Interviewer: Let's begin with the surface the binder covers, a mostly helical patch with a short loop at one edge. The target is a Transglycosylase SLT domain-containing protein from a Gemmatimonadota bacterium, and the binder is a 72-residue minibinder.
Target sequence: MWNAGRSRAAAALLCVLAPGALEAQSGKSDEAAFLRAVGEHFATPPGEVMVLSRWDLSTAEIPVVLRLATRAGVPPDVVVAQRRRGASWLEIARTYSVHAGDFHVPINGSAGFLAAVYARFEARVASEWRDVSLSDEELVGLVNVRFLSRSLGVPASSVLSELGGGDVVAAYIRLSGRY
Starting binder sequence: MSSSSFSSSSSENRLIRRLFSEFYEAAKKEGISEEIVYEVFLEMMEEEPLEESKFEEYLKELLERAKEKASQ

Predicted structure:
């Protein structure tokens, strides 16, 4: 992490003999960059991405909505409505014949924070992966591993090593800055 | 700092799509980067529920904020 960006922010702070510097402001620039990448990857109009960011969903859940909506051939609002009614992500996926195995991402190396998930997959042959249980957090993780790997053209194992705290926006920024 | 539990309504969703589309095109004509456009719009959406009667007011404010951010 190079502090030159912070030096320019500090210069902006100095330039602001007024409070134009946003030191304590929200990190919306990073979130904005992530949401642009999401919209591009899923071919979703930017206005629709903004609507999705309005819902009471974590930023990491937006790719899940879009992947399920795309797979199901329904508007994202339908998926969001199911989530709002209290269904888990895996339950919603199953209503569209999307099963746990459909979220599996091939990796070479450490599974990082998803190690328990990969152990469950490895305990079965691939044709039986539909029986694997996934928590919401695990499913969101798998979706974002695949999304970031494909969007940035980086190995899934690299995404796993960066995504170990669940902060997908930060992982996106670090990975995009490397490549 | 408005409540993050506020649910979008059908009319608010239409307003968001229209407002973003017009803001995006106007900002593009001004040479403002997409990064700033997304950032500024996200910031406004968090402030309070959007009202359709204030469309032009929002568009003007979005462009003013975007120009200010672009000049920094």
């Amino acid at each position: 992490m190079w502090n030159a960006g912070r030096s320019r922010a500090a210069a902006a702070l100095l330039c602001v003999l007024a409070p134009g510097a946003l030191e304590a402001q929200s990190g919306k620039s990073d979130e904005a960059a992530f949401l642009r990448a999401v919209g591009e990857h899923f071919a979703t109009p930017p206005g629709e991405v903004m609507v999705l960011s309005r819902w009471d969903l974590s930023t990491a859940e937006i790719p899940v909505v879009l992947r399920l909506a795309t797979r199901a051939g329904v508007p994202p609002d339908v998926v969001v409505a199911q989530r709002r009614r209290g269904a888990s992500w895996l339950e919603i996926a199953r209503t569209y014949s999307v099963h746990a195995g459909d979220f599996h991402v091939p990796i070479n190396g450490s599974a990082g924070f998803l190690a328990a998930v990969y152990a469950r997959f490895e305990a079965r042959v691939a044709s039986e992966w539909r029986d694997v249980s996934l928590s919401d957090e695990e499913l969101v993780g798998l979706v974002n591993v695949r999304f970031l790997s494909r969007s940035l053209g980086v190995p899934a194992s690299s995404v796993l090593s960066e995504l170990g705290g669940g902060d997908v926006v930060a992982a996106y920024i670090r990975l995009s800055g490397r490549y | 700092m408005s409540s993050s539990s506020f649910s979008s309504s059908s009319s608010e969703n239409r307003l968001i799509r229209r407002l973003f589309s017009e803001f995006y095109e106007a900002a593009k004509k001004e040479g403002i980067s997409e990064e700033i456009v997304y950032e500024v719009f996200l910031e406004m959406m968090e402030e309070e529920p959007l009202e359709e009667s204030k469309f032009e007011e929002y568009l003007k404010e979005l462009l003013e904020r975007a120009k200010e951010k672009a000049s920094q």
What does that patch offer?

Designer: It has a greasy centre with charge around it. The target's Ala32, Leu35, Met50 and Val51 are nonpolar, while Lys28, Arg36 and Arg54 bring positive charge and Glu31, Glu40 and Glu48 negative charge. In the starting design, helix 1 of the binder lays Ile16 and Phe20 on the centre, and helix 2 adds Tyr38, Phe41, Leu42 and Met45. Binder acids such as Glu12, Glu34, Glu35 and Glu46 pair with the target's basic residues. All of this, structures and outcomes alike, comes from a structure prediction model rather than from measurement, and real binding may differ.

Interviewer: The first variant changes the middle of helix 2: L42N. What is the net effect on binding?

Designer: A net loss in predicted binding, and a large one. Leu42 sits against the target's Glu31, Ala32, Leu35 and Met50. The model finds no reliable placement for Asn42, so its new contacts can't be read. My inference is that a polar amide is a poor substitute for a nonpolar side chain here. The starting design remains the working design.

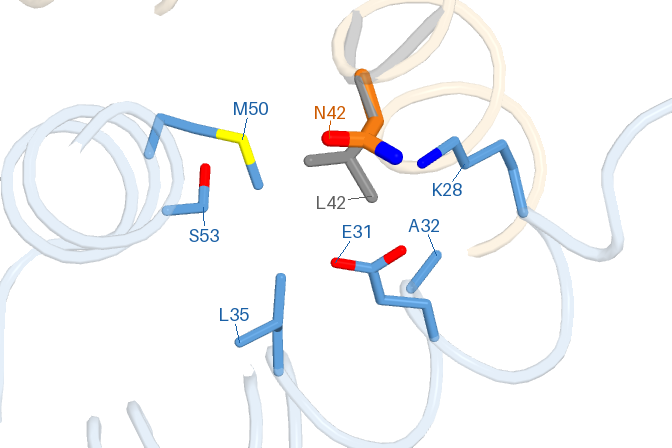
L42N, with the old side chain in gray, the new one in orange and the target's Glu31, Ala32, Leu35 and Met50 among the residues in blue. The close-ups each come from a single predicted structure, whose polar contacts are dashed; a bond that most other predictions lack is treated as absent in the text.

Interviewer: Next on helix 2 is E39D, which keeps the charge but shortens the side chain. What is the expected affinity change?

Designer: A decrease. Glu39 touches the target's Lys28 and Ser29. Asp39 keeps Ser29, and even hydrogen-bonds to it, but loses Lys28. Binder Glu43 lets go of Lys28 too, while Tyr38 picks up Leu35. Weaker contact with Lys28 may contribute, but the mixed changes don't settle the matter. The mutation is not kept.

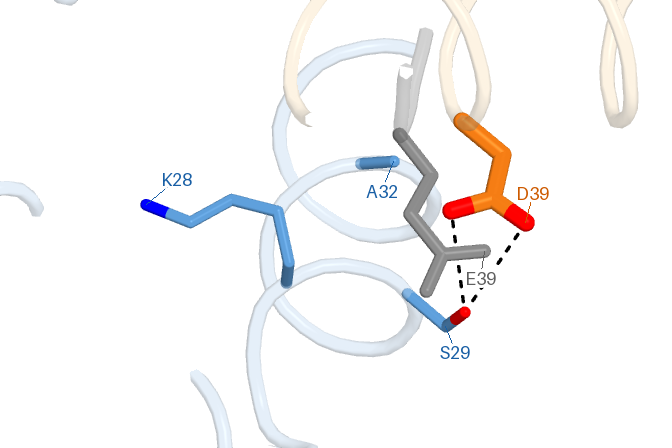
E39D beside the target's Lys28, Ser29 and Ala32.

Interviewer: Now two mutations together: M45F near the end of helix 2, and L50Y in the loop after it. Would they make the binder better?

Designer: Probably not; the pair looks worse. Met45 rests on the target's Met50, and its backbone hydrogen-bonds to Arg54. Phe45 keeps that backbone bond and leans on Arg54, but loses Met50. Residue 50 has only marginal contact with Arg54 either way. The larger aromatic ring may fit less well beside Met50, though the mutations aren't separated. The working design stands.

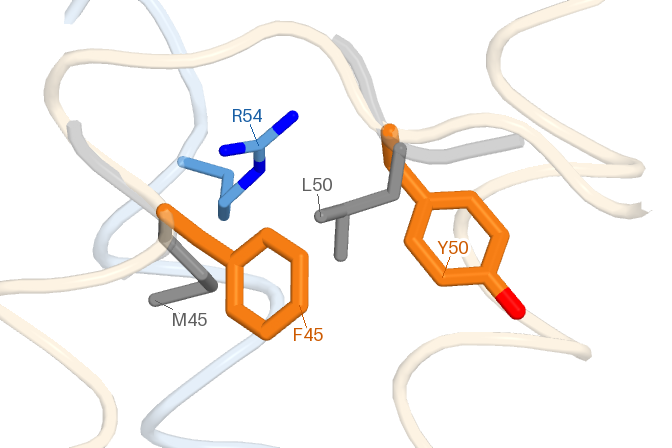
M45F and L50Y near the target's Arg54.

Interviewer: Back to position 42, this time with L42H. True or false: it makes the binder a weaker binder of the target?

Designer: True, by prediction, and much weaker. His42 keeps only Glu31 of Leu42's contacts, losing Ala32, Leu35 and Met50, and the whole pose shifts. As with Asn, a more polar side chain probably suits this nonpolar pocket badly. Leu42 stays.

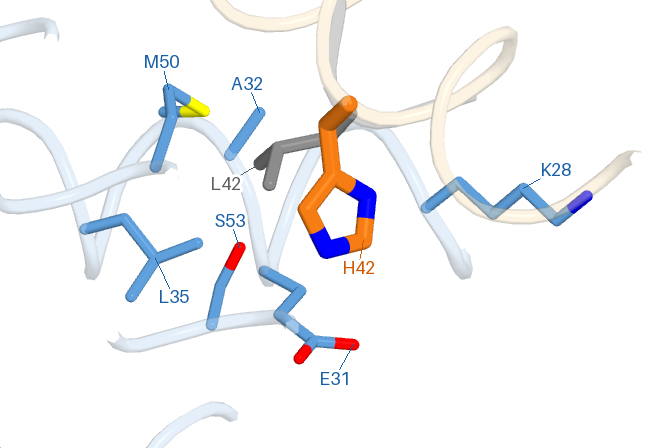
L42H among the target's Glu31, Ala32, Leu35 and Met50.

Interviewer: The next variant combines E12Y on helix 1 with E43Y and E46A on helix 2. Does the set favour or disfavour binding?

Designer: It is predicted to disfavour it. Glu12 has a salt bridge with the target's Arg54, and Tyr12 merely grazes that residue. Glu46 has one with Lys28, which Ala46 hardly reaches. Tyr43 still rests on Lys28, as Glu43 does. Elsewhere, Ile16 loses Arg54 and Tyr38 gains Leu35. Fewer acids facing two basic residues may explain the loss, but no single mutation can be blamed. None is carried forward.

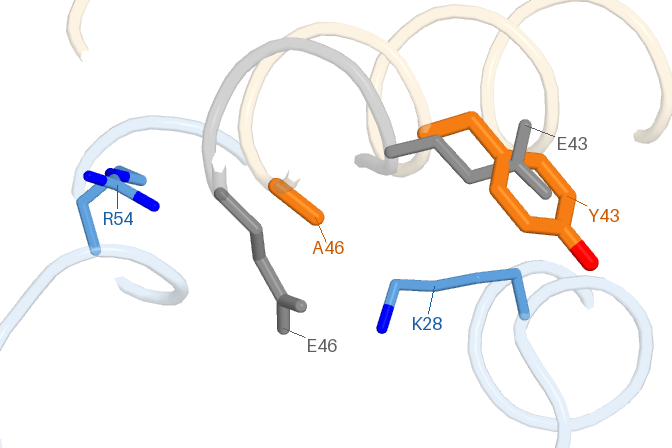
E43Y and E46A near the target's Lys28, with Arg54 also drawn.

Interviewer: Y38W swaps one aromatic for another on helix 2. What is the net effect?

Designer: A net gain in predicted binding. Tyr38 touches the target's Ala32, Arg36 and Met50. Trp38 gives up Ala32 but keeps the other two and adds Leu35, Pro46 and Val49. Binder Phe20 loses Gly47 along the way. The likely reason is size: a bigger, largely nonpolar ring covers more of this surface. Y38W joins the working design.

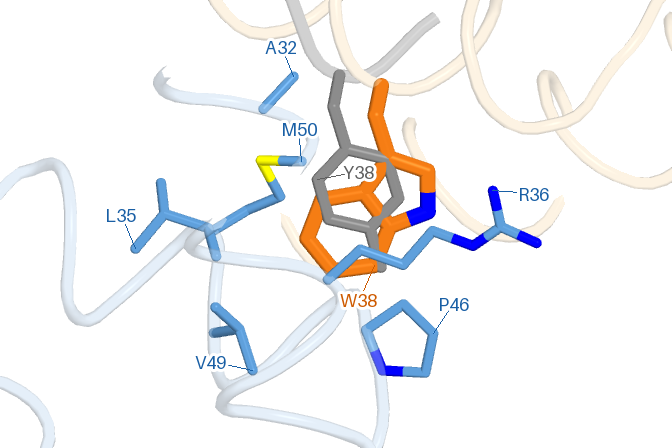
Y38W over the target's Leu35, Arg36, Pro46, Val49 and Met50.

Interviewer: From that new base come S11A on helix 1 and M45L on helix 2. What affinity change is expected?

Designer: An increase. Residue 11 has no steady contact with the target before or after. Leu45 still rests on Met50 and Arg54, as Met45 does, but the backbone hydrogen bond to Arg54 goes. The listed contacts don't explain the gain, and the two mutations come together, so neither earns the credit. Both are carried forward.

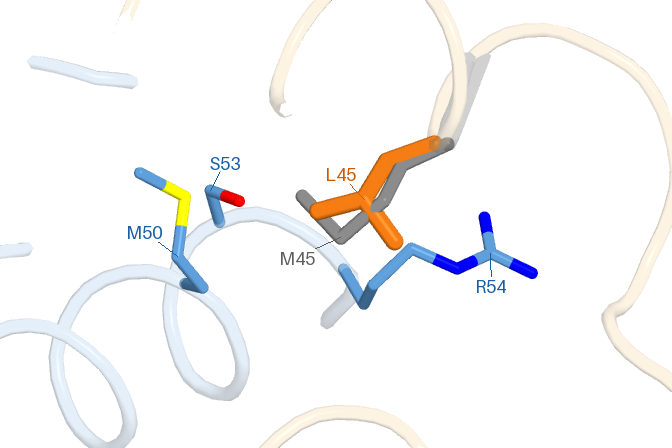
M45L near the target's Met50, Ser53 and Arg54.

Interviewer: Three mutations follow: S8L in the leading loop, with N13A and F20M on helix 1. Would they make the binder better?

Designer: Probably, yes. Ser8 has no steady contact, whereas Leu8 lies on the target's Arg54 and Trp55. Ala13 keeps Asn13's contact with Val51. Met20 keeps Pro46 and Met50 and adds Gly47. Around them, Phe6 gains a backbone hydrogen bond to Arg84, Arg17 a salt bridge with Asp77, and Tyr24 contact with Pro46. Added nonpolar contact may help, but the shares can't be divided. All three enter the working design.

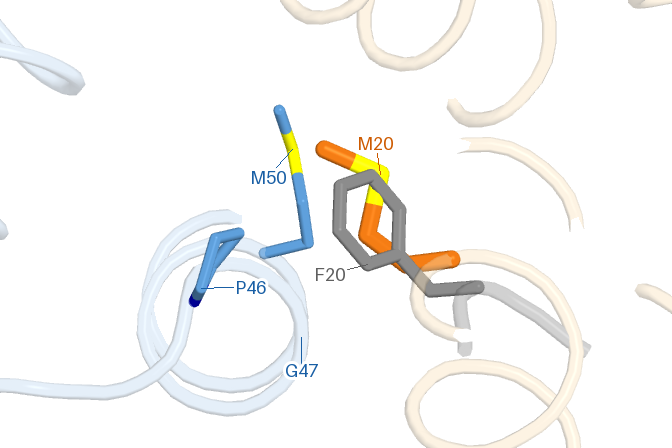
F20M against the target's Pro46, Gly47 and Met50.

Interviewer: Now R17F on helix 1 with E43I on helix 2. True or false: the pair makes a weaker binder?

Designer: True, as modelled. Arg17 has salt bridges with the target's Glu48 and Asp77 and also touches Val51. Phe17 touches Gly47 and Glu48 but can't pair with either acid. Ile43 keeps Lys28. The Phe6 bond to Arg84 and the Glu12 salt bridge with Arg54 also vanish. Losing a positive charge beside two acids is a plausible cause, though the pair isn't separated. The working design is unchanged.

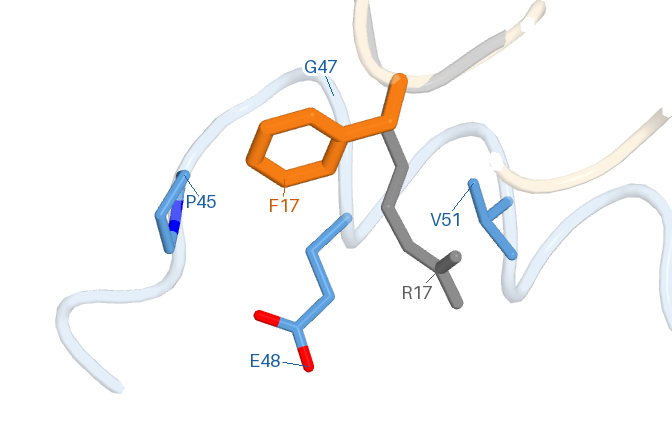
R17F beside the target's Gly47, Glu48 and Val51.

Interviewer: L8G in the leading loop is paired with E34Y at the start of helix 2. Do they favour binding?

Designer: The prediction is that they disfavour it. Gly8 loses Leu8's contacts with Arg54 and Trp55, and Phe6 loses its backbone bond to Arg84. Tyr34 still touches Arg36 but gives up Glu34's salt bridge with it, while also removing a like charge near the target's Glu40. Lost loop contact and lost charge pairing could each matter; this variant can't say which. Leu8 and Glu34 stay.

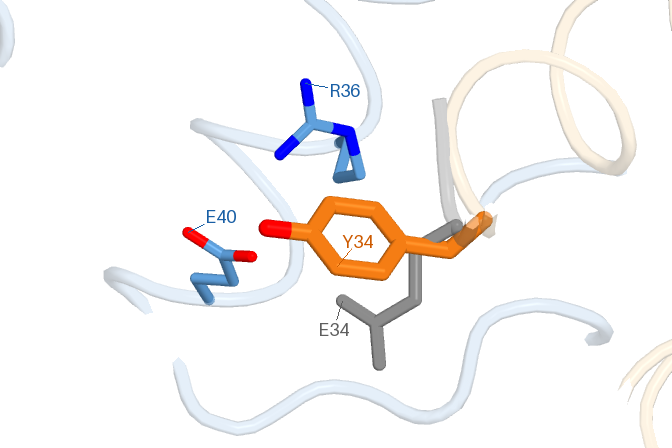
E34Y near the target's Arg36 and Glu40.

Interviewer: F6R is a single mutation in the leading loop. What is its net effect?

Designer: No net effect is predicted. Phe6 rests on the target's Asp56 and has the backbone hydrogen bond to Arg84. Arg6 only skims Asp56, Arg84 and Trp55. Those contacts seem to carry little weight, perhaps because they lie at the edge. Phe6 is retained.

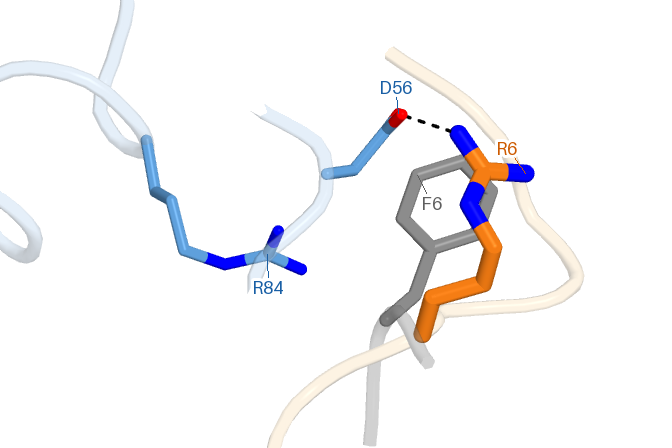
F6R near the target's Asp56 and Arg84.

Interviewer: Position 6 returns in a set: F6L, with E12Q and R17K on helix 1. What is the expected affinity change?

Designer: None to speak of. Leu6 has only faint contact, and Gln12 loses the salt bridge with Arg54. Lys17 loses both of Arg17's salt bridges but still lies against Gly47, Glu48 and Val51. Leu8 gains Val51. Lys keeps the positive charge near the target's acids, which may be why the set is tolerated. The working design remains as it was.

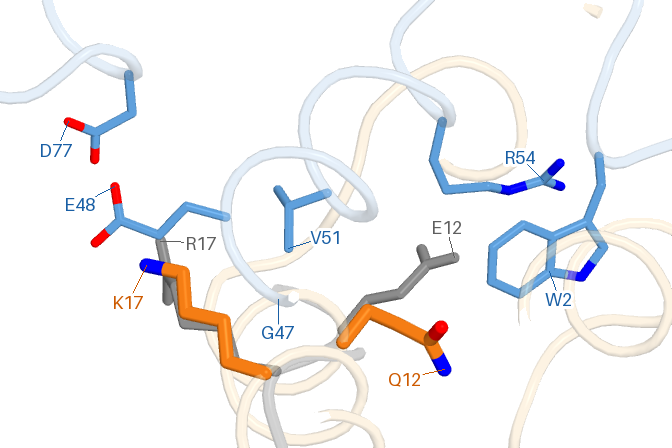
E12Q and R17K near the target's Arg54, Glu48, Val51 and Asp77.

Interviewer: E39I puts a nonpolar side chain where E39D kept an acid. Would it make the binder better?

Designer: Probably not; predicted binding looks unchanged. Ile39 keeps Glu39's contact with Ser29 and adds Ala32, but binder Glu35 loses its salt bridge with Arg36. The gain and loss may offset each other. Glu39 stays.

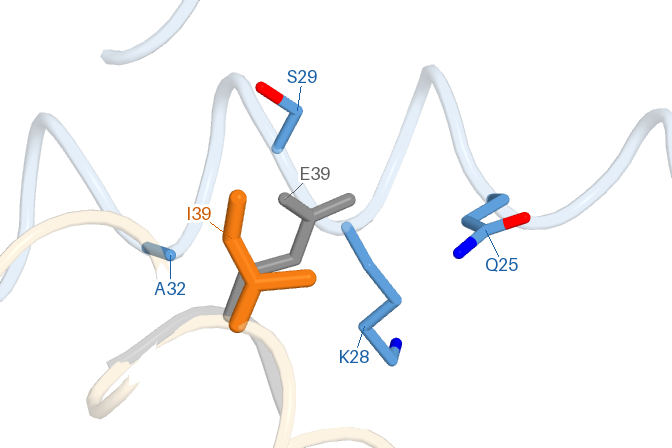
E39I near the target's Lys28, Ser29 and Ala32.

Interviewer: Position 39 again, with E39A, plus A13Q on helix 1. True or false: they weaken the binder?

Designer: False; predicted binding barely shifts. Gln13 still rests on Val51, as Ala13 does. Ala39 is small and only brushes Ser29 and Ala32. Neither a charge nor a large side chain seems essential at 39. The variant isn't adopted.

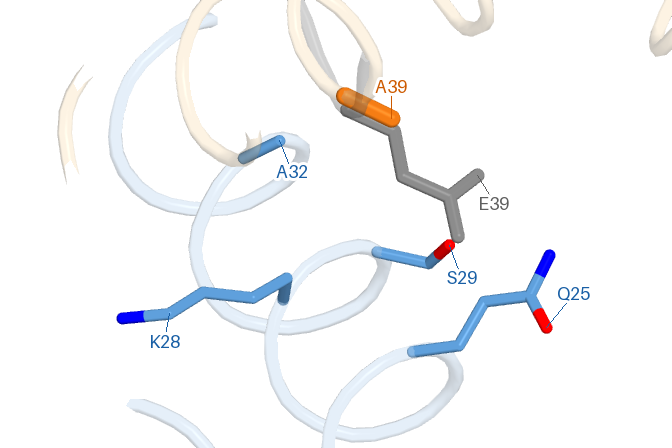
E39A near the target's Lys28, Ser29 and Ala32.

Interviewer: F6K in the loop comes with I16R on helix 1. Favourable or unfavourable?

Designer: Strongly unfavourable, by prediction. Ile16 sits on the target's Met50, Val51 and Arg54. Arg16 loses that packing and brings a positive charge close to Arg54. Lys6 has little contact, and Glu12 loses its salt bridge with Arg54. Burying charge against a nonpolar patch, next to a like charge, is the probable trouble, but this variant alone doesn't exclude Lys6. Ile16 and Phe6 stay.

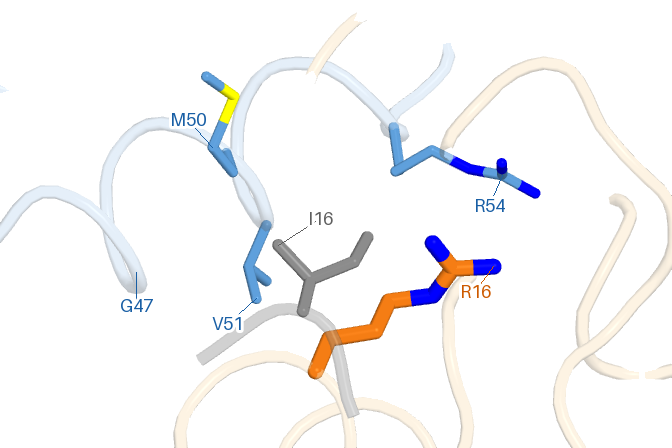
I16R near the target's Met50, Val51 and Arg54.

Interviewer: Then F6K alone is the natural comparison. What is the net effect?

Designer: No net effect on predicted binding. Lys6 swaps Phe6's contact with Asp56 and bond to Arg84 for light touches along the loop, from Ser53 to Asp56, and at Arg84. So the heavy loss in the previous variant points to I16R, alone or in combination with F6K. The working design keeps Phe6.

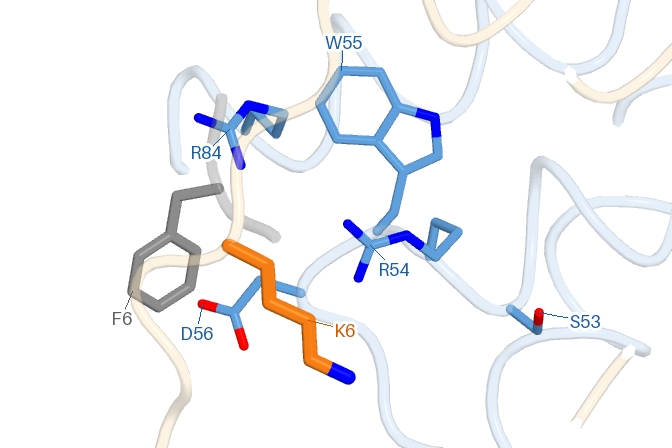
F6K near the target's Trp55, Asp56 and Arg84.

Interviewer: W38D and E46D on helix 2 join P49V in the following loop. What affinity change is expected?

Designer: A decrease. Asp38 forms a salt bridge with Arg36 and still touches Met50, but loses Trp38's contacts with Leu35, Pro46 and Val49. Asp46 keeps the Lys28 salt bridge, and residue 49 barely meets Arg54 either way. Small polar contacts also rearrange nearby. Losing the broad nonpolar ring is the likeliest cost, though the mutations arrive together. None is kept.

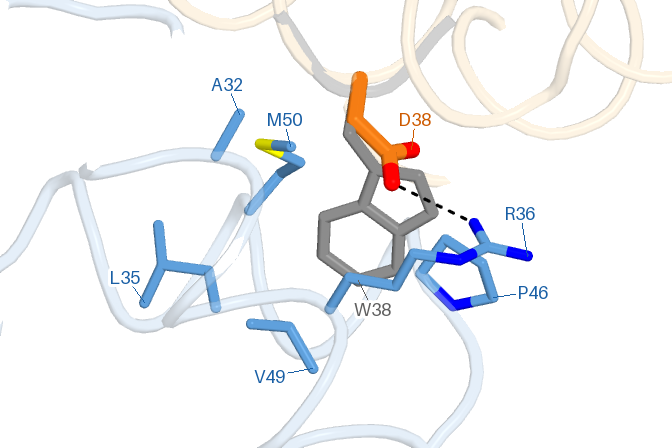
W38D near the target's Leu35, Arg36, Pro46, Val49 and Met50.

Interviewer: Where does that leave the working design?

Designer: The best design is the one carrying Y38W, S11A, M45L, S8L, N13A and F20M. It is predicted to be far better than the start, with a confidently modelled interface.
Final binder sequence: MSSSSFSLSSAEARLIRRLMSEFYEAAKKEGISEEIVWEVFLEMLEEEPLEESKFEEYLKELLERAKEKASQ

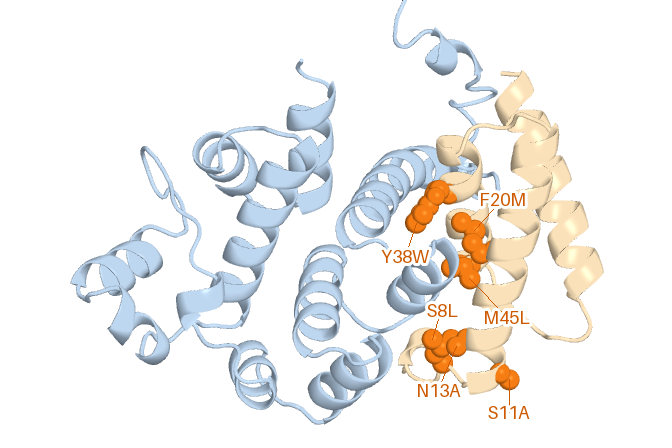
The whole final complex, with the target in pale blue, the binder in pale orange and the side chains that differ from the start as orange spheres.

Interviewer: So what does this target want from a binder?

Designer: The predictions favor nonpolar side chains over the centre. Position 42 wants Leu, since Asn and His both cost a great deal. Position 38 wants a broad aromatic, with Trp ahead of Tyr. Position 16 wants Ile, and a positive charge there, near Arg54, is best avoided. Leu at 45 and Met at 20 belong to improved sets, as does Leu at 8, so their individual worth is unproven.

Around the edge, charge should complement the target. A basic residue at 17 suits Glu48 and Asp77: Lys is tolerated within a set, while Phe appears in a weaker pair. Acids at 34 and 46 suit Arg36 and Lys28, though the evidence comes from combined mutations. Position 12 looks less demanding, as Gln is tolerated within a set. Position 6 accepts Arg or Lys, 13 accepts small or polar residues, and 39 accepts Ile or Ala but not, it seems, Asp. Above all, the predictions advise against trading the central nonpolar contacts for polar ones, even when a new salt bridge comes with the exchange.